# Designing a minibinder against a PadR family regulator

The target is a PadR family transcriptional regulator from the Terrabacteria group, and the sequence used may represent just one domain.

Target sequence: MTTKILKLTPLTEATYYTLLALNEPLHGYGIIKKVEEMTSGRLILAAGTLYGVLTSLQKYQLIELDHEEEDNKKKKVYRITPLGRDLLDYELRRLEEMVANGKRGVSK

The starting binder, 94 residues long: NLEEEVENLLDQGEDVLRRARRLLRRVIARGGRDLTAEERQEELDDIDDAVEFAIEYIEGYFEALGGRPSARSERRRDRLFRFAREILAARRAQ

Predicted complex (target, then binder):
Amino acid sequence: MTTKILKLTPLTEATYYTLLALNEPLHGYGIIKKVEEMTSGRLILAAGTLYGVLTSLQKYQLIELDHEEEDNKKKKVYRITPLGRDLLDYELRRLEEMVANGKRGVSK
Amino acid sequence: NLEEEVENLLDQGEDVLRRARRLLRRVIARGGRDLTAEERQEELDDIDDAVEFAIEYIEGYFEALGGRPSARSERRRDRLFRFAREILAARRAQ
């Protein structure tokens, strides 16, 4: 994972949950629904925000369009790449460290 | 309520379409200056992508809608789809 990709961290919640949702192939509205579901209604992505996130993630090859066949002509379907999974794993380890340190500090 | 949710969604879809039109206007104003052919094609593709995203966003919501929106909201949706097609038609002329 390159220095350019690491400069994207820390991820915004919008970026983190979009990558996580794309462990399965989804189109734009499907991503919004999945993120809402995963966060129990707390996070509802605005369309412009999601569009910007998708544009950035494609630029860095962290997601891709589904390549197995031409997607629905009305809808583009996205999925996470192996590089995108590497970034998620890196971010998860960072968050785990923060949680562990926070629990020790709060327990006092 | 349902009507406020529908109108907010249409506002958000329209915002993405307006972003696409701004990019189209910049492409037209440049007339090919200051960009390589590859860079120009990337901007044209960005217009297509934004318009297609907005259409898919609006359609996805209406497909999943649990109630029936007003006729006014449906007419607004249809106007936005026409706007999207107009952006794509103007983009193809470039």
């Amino acid at each position: 994972m390159t220095t350019k990709i690491l400069k994207l961290t820390p991820l915004t919640e919008a970026t983190y949950y979009t990558l996580l949702a794309l462990n399965e192939p989804l189109h734009g509205y499907g991503i919004i629904k999945k993120v809402e579901e995963m966060t129990s209604g707390r996070l509802i992505l605005a369309a412009g925000t999601l569009y910007g996130v998708l544009t950035s993630l494609q630029k860095y090859q962290l997601i891709e369009l589904d390549h197995e066949e031409e997607d629905n002509k009305k809808k583009k379907v996205y999925r996470i790449t192996p590089l995108g999974r590497d970034l998620l794993d890196y971010e998860l380890r960072r968050l785990e460290e923060m949680v562990a340190n926070g629990k020790r500090g709060v327990s006092k | 309520n349902l009507e406020e949710e529908v109108e907010n969604l249409l506002d958000q879809g329209e915002d993405v379409l307006r972003r696409a039109r701004r990019l189209l206007r910049r492409v037209i104003a440049r007339g090919g200056r200051d960009l390589t052919a590859e860079e120009r094609q990337e901007e044209l593709d960005d217009i297509d992508d934004a318009v297609e995203f907005a259409i898919e966003y609006i359609e996805g919501y209406f497909e999943a809608l649990g109630g029936r929106p007003s006729a006014r909201s449906e007419r607004r949706r249809d106007r936005l789809f026409r706007f999207a097609r107009e952006i794509l038609a103007a983009r193809r002329a470039q």

The target's site combines helical residues (Gly28, Tyr29, Ile32, Ala47 to Tyr51, and Leu54) with loop residues (His27, Leu45, Ala46, and Lys74 to Lys76). It thus offers both nonpolar surface and a run of positive charges. The binder meets it with Gln12 and Val16 from helix 1, and with a stretch of helix 2 from Asp46 to Glu63.

All structures and outcomes here are computed, so statements about binding reflect predicted interface quality and have no experimental support. Each design is made from the best design so far and compared with it.

## Design 1: E56A

The prediction is that E56A leaves binding about unchanged. Binder Glu56, in helix 2, lies against target Lys75 and Lys76 and hydrogen-bonds to their backbone. Alanine only grazes Lys75, which suggests that those contacts contribute little net benefit. The starting design stays.

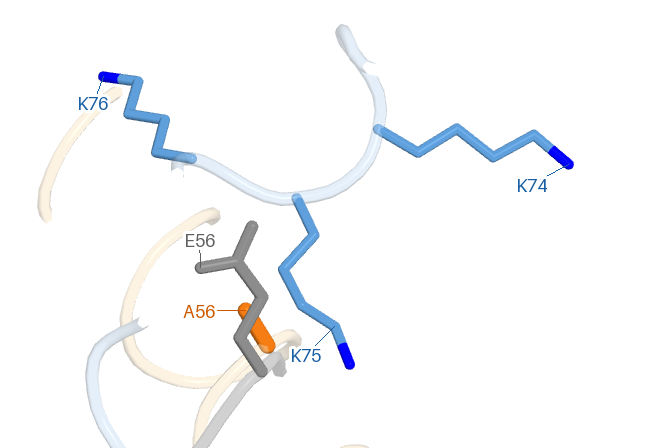
E56A near target Lys74, Lys75 and Lys76, with the old side chain in gray, the new one in orange and target residues in blue. Dashes in these pictures mark polar contacts in a single prediction; the text goes by what most predictions agree on, which may be fewer bonds.

## Design 2: E56K

E56K is predicted to fall far short of the starting design. No reliable bound arrangement emerges, so there are no new contacts to read. Since alanine is tolerated, the likely trouble is placing a positive charge beside the target's lysines. The mutation is dropped.

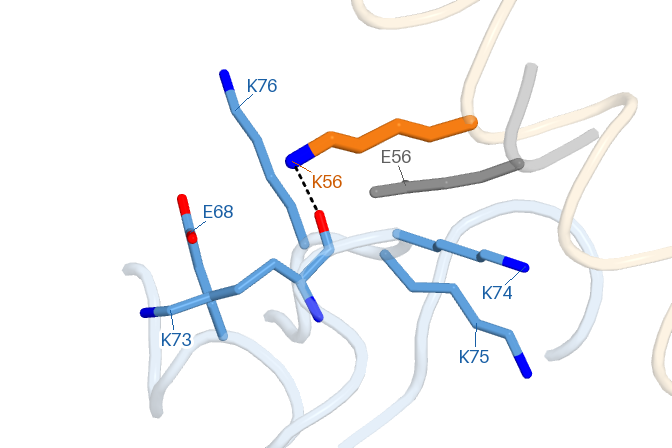
E56K with target Glu68 and Lys73 to Lys76.

## Design 3: G60S

Should the binder carry G60S, its predicted affinity rises sharply. Gly60 in helix 2 scarcely reaches target Tyr29, whereas serine rests against it. Binder Glu56 also trades its hydrogen bond to the target Lys76 backbone for one to His27. A small side chain plausibly fills a gap, and replacing flexible glycine may steady the helix. This becomes the best design so far.

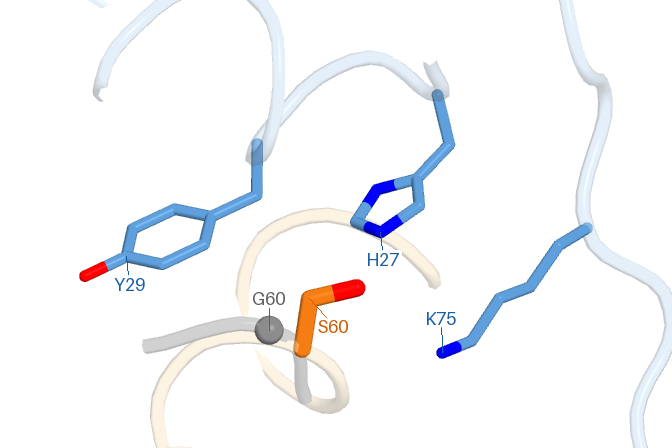
G60S with target His27, Tyr29 and Lys75.

## Design 4: V16E

Under V16E, predicted binding is much worse. Val16 in helix 1 sits against target Ala47, and with glutamate the binder has no dependable placement. Burying a charge against a methyl group is probably too costly. Valine stays.

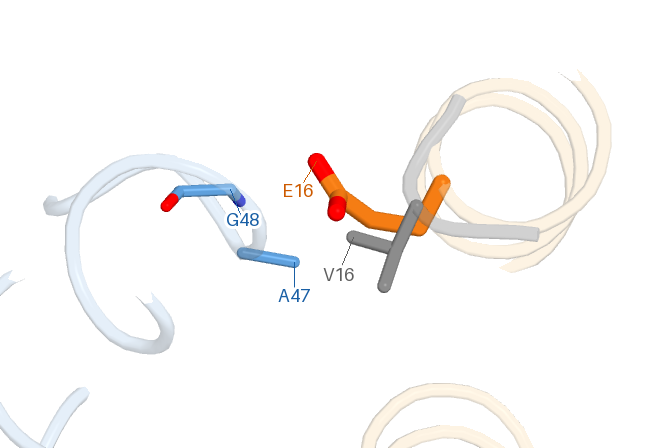
V16E beside target Ala47 and Gly48.

## Design 5: Q12E+A37P+E59D

The expected effect of Q12E+A37P+E59D on affinity is detrimental. Like glutamine, Glu12 in helix 1 touches target Ala46 and hydrogen-bonds to the Ala47 backbone. In helix 2, Asp59 makes fuller contact with target Lys73 than glutamate does, while position 37 has no lasting target contact either way. These contacts do not explain the loss. Proline may disturb the helix, but it is not tested alone. The set is discarded.

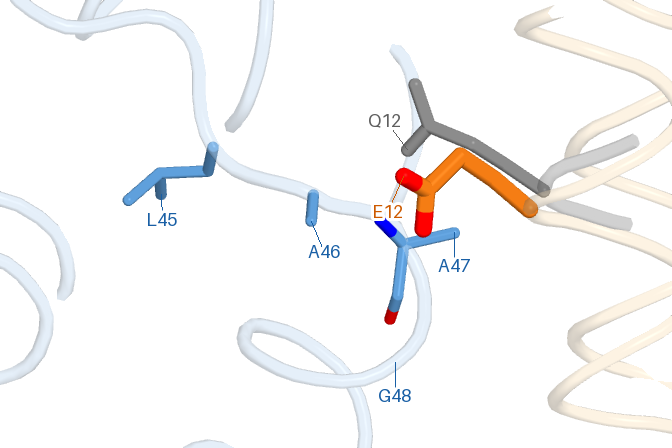
Q12E with target Leu45, Ala46, Ala47 and Gly48.

## Design 6: V16T

The prediction is that V16T greatly weakens binding. Threonine resembles valine in shape but swaps a methyl for a hydroxyl, and the snug contact with target Ala47 fades to a brush with Ala47 and Gly48. Nonpolar character appears to matter here, so valine is retained.

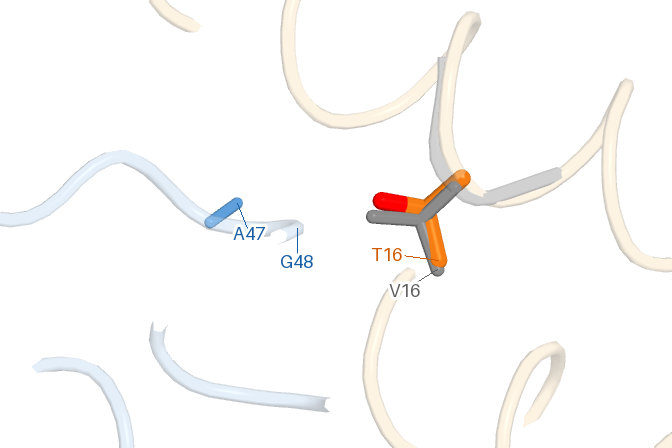
V16T next to target Ala47 and Gly48.

## Design 7: D49E+E52D+F53Y

The set D49E+E52D+F53Y is predicted to underperform the best design so far. In helix 2, positions 49 and 52 both lose their salt bridges to target Lys76, showing that keeping a charge need not preserve its geometry. Phe53 nestles among target Ala47, Leu50, Tyr51 and Leu54. Tyrosine adds a hydrogen bond to the Ala47 backbone but loses both leucines. Any of these losses could matter, and none of the mutations is kept.

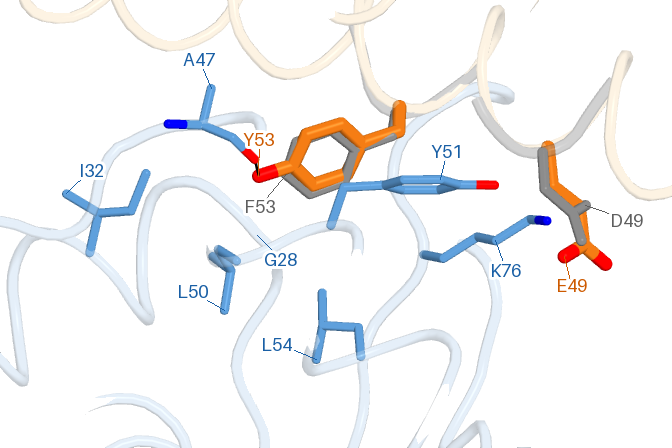
F53Y and D49E with target Ala47, Leu50, Tyr51, Leu54 and Lys76 among the residues drawn.

## Design 8: Y57F

Should the binder carry Y57F, its affinity is expected to hold about steady. Either ring at this helix 2 position lies against target Tyr29, Ile32 and Ala47, so the hydroxyl seems dispensable. With no clear gain, tyrosine remains.

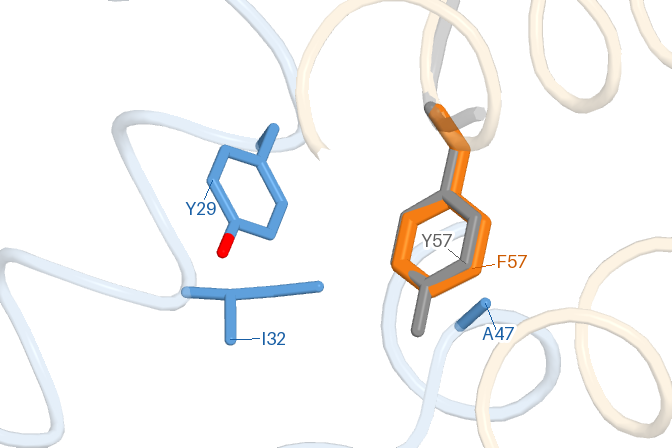
Y57F with target Tyr29, Ile32 and Ala47.

## Design 9: E56Y

Under E56Y, modelled binding is far worse. Binder Glu56 hydrogen-bonds to target His27 and touches His27 and Lys75. Tyrosine leaves His27, lies along Lys74 and Lys75, and hydrogen-bonds to their backbone and to Asn72. These new contacts do not explain the decline. Given that alanine was tolerated earlier, the bulky ring may fit this loop poorly. Glutamate stays.

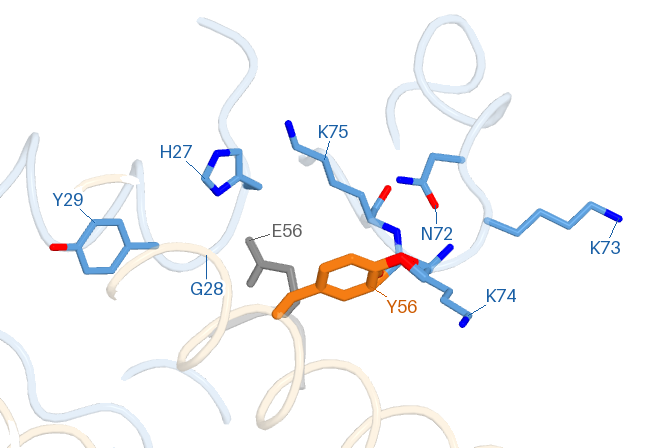
E56Y with target His27, Tyr29 and Asn72 to Lys75.

## Design 10: R19K+D46E+A50P

The computed effect of R19K+D46E+A50P on affinity is unfavorable. In helix 1, Lys19 loses arginine's contact with target Gly48. In helix 2, the backbone hydrogen bonds from positions 46 and 50 to target Tyr51 disappear, although Pro50 still touches that residue. Binder Phe53 also loses target Leu54. Proline could distort the helix, but the three effects cannot be separated. The set is dropped.

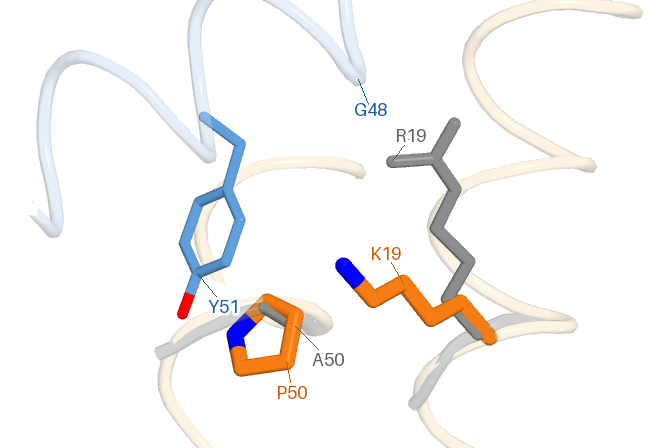
A50P and R19K with target Gly48 and Tyr51.

## Design 11: A50F

The prediction is that A50F weakens binding substantially. Phenylalanine still contacts target Tyr51, but the backbone hydrogen bond made by Ala50 is gone, as it was with proline. Alanine probably lets Tyr51 approach the helix closely, which a large ring would obstruct. Ala50 is kept.

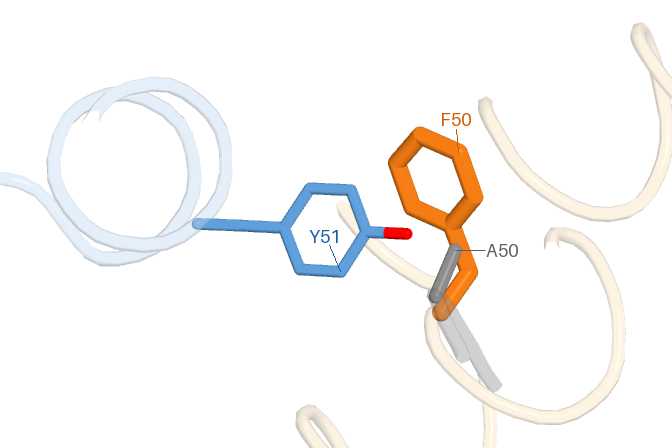
A50F beside target Tyr51.

## Design 12: V16W

V16W is predicted to trail the best design so far by a wide margin. The contact between binder Val16 and target Ala47 gives way to an uncertain complex. Tryptophan is largely nonpolar but presumably too big. Taken with glutamate and threonine, it suggests that this position needs both compactness and nonpolar character. Valine stays.

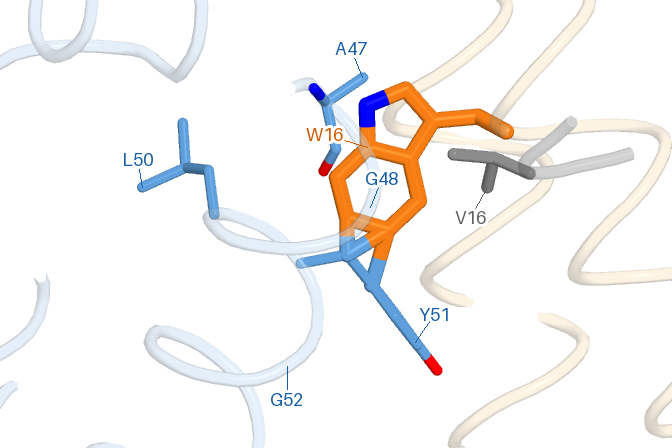
V16W with target Ala47, Gly48, Leu50, Tyr51 and Gly52.

## Design 13: E59F+E63H+A64L

Should the binder carry E59F+E63H+A64L, its predicted affinity falls. Late in helix 2, His63 gives up glutamate's salt bridge to target Lys75, Phe59 merely skims target Asn72, and Leu64 meets target Tyr29 more fully than alanine does. Binder Glu5 and Leu9 also engage Tyr29, and Glu5 pairs with target Lys33.

However, binder Phe53 loses target Leu54, Tyr61 loses Tyr29, and Glu56 loses its hydrogen bond to His27. The interface seems to shift at a net cost that cannot be assigned to one mutation. The set is discarded.

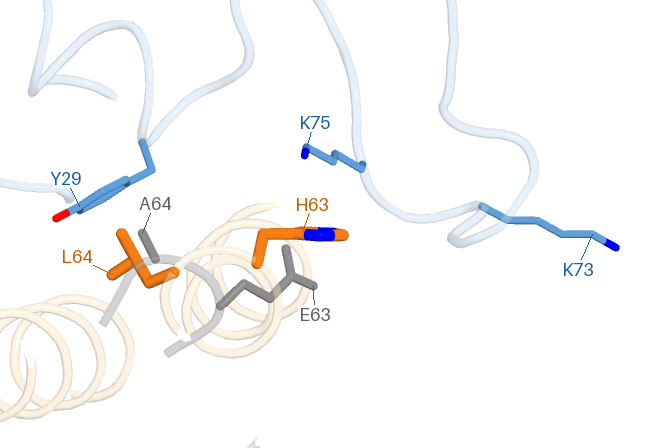
E63H and A64L with target Tyr29, Lys73 and Lys75.

## Design 14: Q12V+E52D+E59D

Under Q12V+E52D+E59D, predicted binding is much poorer. The complex is too uncertain to assign contacts. Valine lacks the polar side chain with which binder Gln12 can reach the target Ala47 backbone, and a shorter acid at position 52 may miss target Lys76, as in design 7. These are only possible causes. Nothing is carried forward.

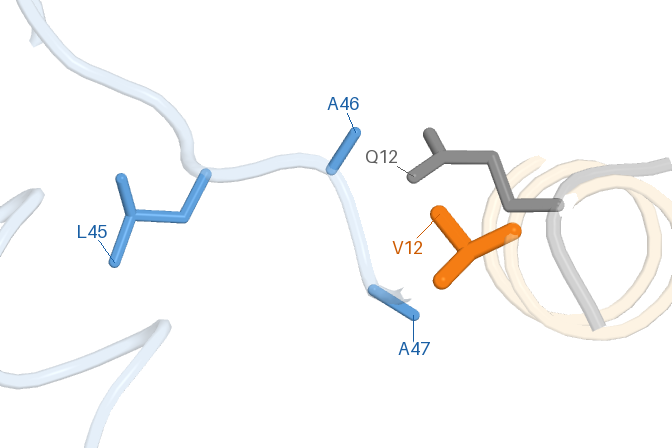
Q12V with target Leu45, Ala46 and Ala47.

## Design 15: L9M+Q12Y+E59W

The expected effect of L9M+Q12Y+E59W on affinity is strongly detrimental. Beforehand, binder Leu9 in helix 1 just reaches target Tyr29, Gln12 meets Ala46 and Ala47, and Glu59 brushes Lys73. Afterwards, no convincing binding geometry is found. The two large rings may crowd the interface, although neither is isolated. The set is dropped.

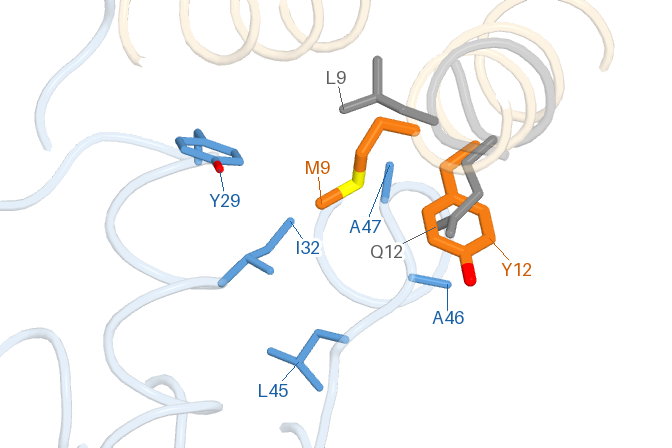
Q12Y and L9M with target Tyr29, Ile32 and Leu45 to Ala47.

## Design 16: D49N+E59D+Y61I

The prediction is that D49N+E59D+Y61I strengthens binding. In helix 2, Asn49 gives up the salt bridge to target Lys76 and settles against Tyr51. Position 59 goes from brushing target Lys73 to forming a salt bridge with Lys75, and Ile61 preserves tyrosine's contact with target Tyr29. Binder Glu56 switches its hydrogen bond from target His27 back to the Lys76 backbone.

The new ion pair and packing may both help, but credit belongs to the set, especially as E59D also appears in two unfavorable designs. All three mutations join G60S in the best design so far.

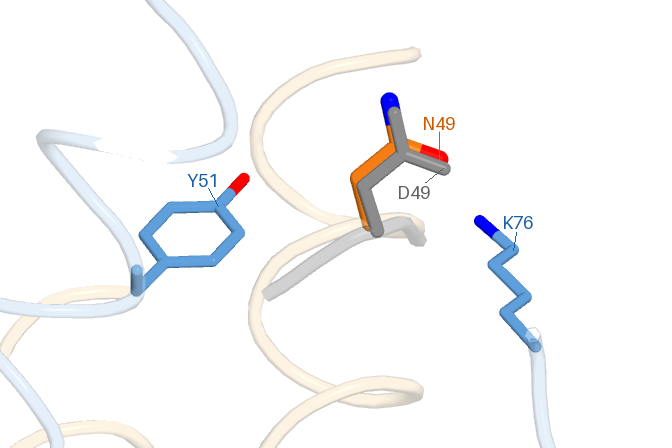
D49N with target Tyr51 and Lys76.

## Design 17: Q12E

Q12E is predicted to roughly match the best design so far, so glutamine stays. Glutamate keeps the contact with target Ala46 and the hydrogen bond to the Ala47 backbone, although binder Arg19 slips off target Gly48. This tolerance points toward A37P as the problem in design 5, but the backgrounds differ.

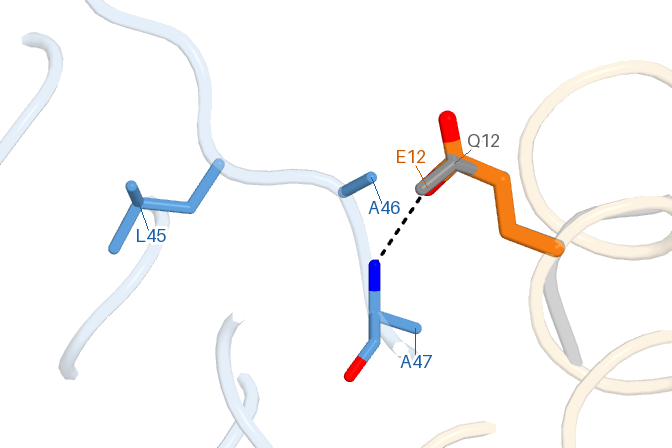
Q12E alongside target Leu45 to Gly48.

## What the target wants from a binder

The overall best is design 16, which carries D49N+E59D+G60S+Y61I. Its interface is modelled with confidence, and it is predicted to bind far better than the starting design.

Final sequence: NLEEEVENLLDQGEDVLRRARRLLRRVIARGGRDLTAEERQEELDDIDNAVEFAIEYIDSIFEALGGRPSARSERRRDRLFRFAREILAARRAQ

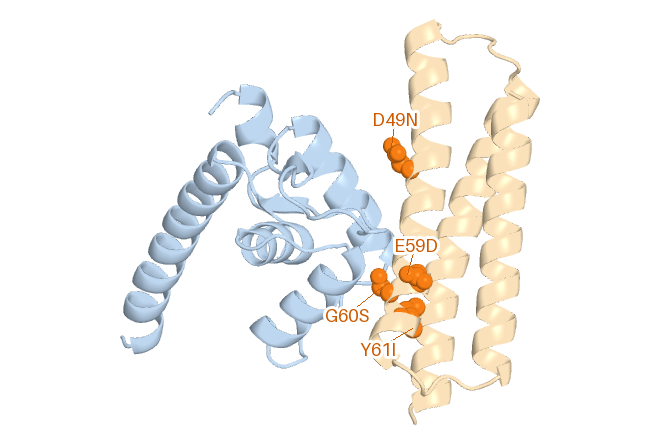
The final complex, with the target in pale blue, the binder in pale orange and side chains that differ from the start as orange spheres.

The predictions favor a closely fitted nonpolar center. Binder Val16 meets target Ala47, Phe53 spans Ala47, Leu50, Tyr51 and Leu54, and either tyrosine or phenylalanine at 57 covers Tyr29, Ile32 and Ala47. Small Ala50 accommodates target Tyr51, with binder Asp46 and Asn49 alongside. Against target Tyr29, serine is strongly preferred to glycine at 60, and isoleucine fits at 61.

Around this center, the favored design is polar. Binder position 12 accepts glutamine or glutamate for the target Ala47 backbone, and Arg19 reaches Gly48. Acids face the target's lysine loop, with Glu52 paired to Lys76, and Asp59 and Glu63 to Lys75, although their individual contributions are untested.

The predictions argue against polar or bulky residues at binder position 16, a large ring at 50, and lysine or tyrosine at 56, where alanine is tolerated. More tentatively, because the evidence comes from combined mutations, they discourage proline in helix 2, shortening Glu52, tyrosine at 53, valine or tyrosine at 12, and replacing the acids at 59 and 63 with rings.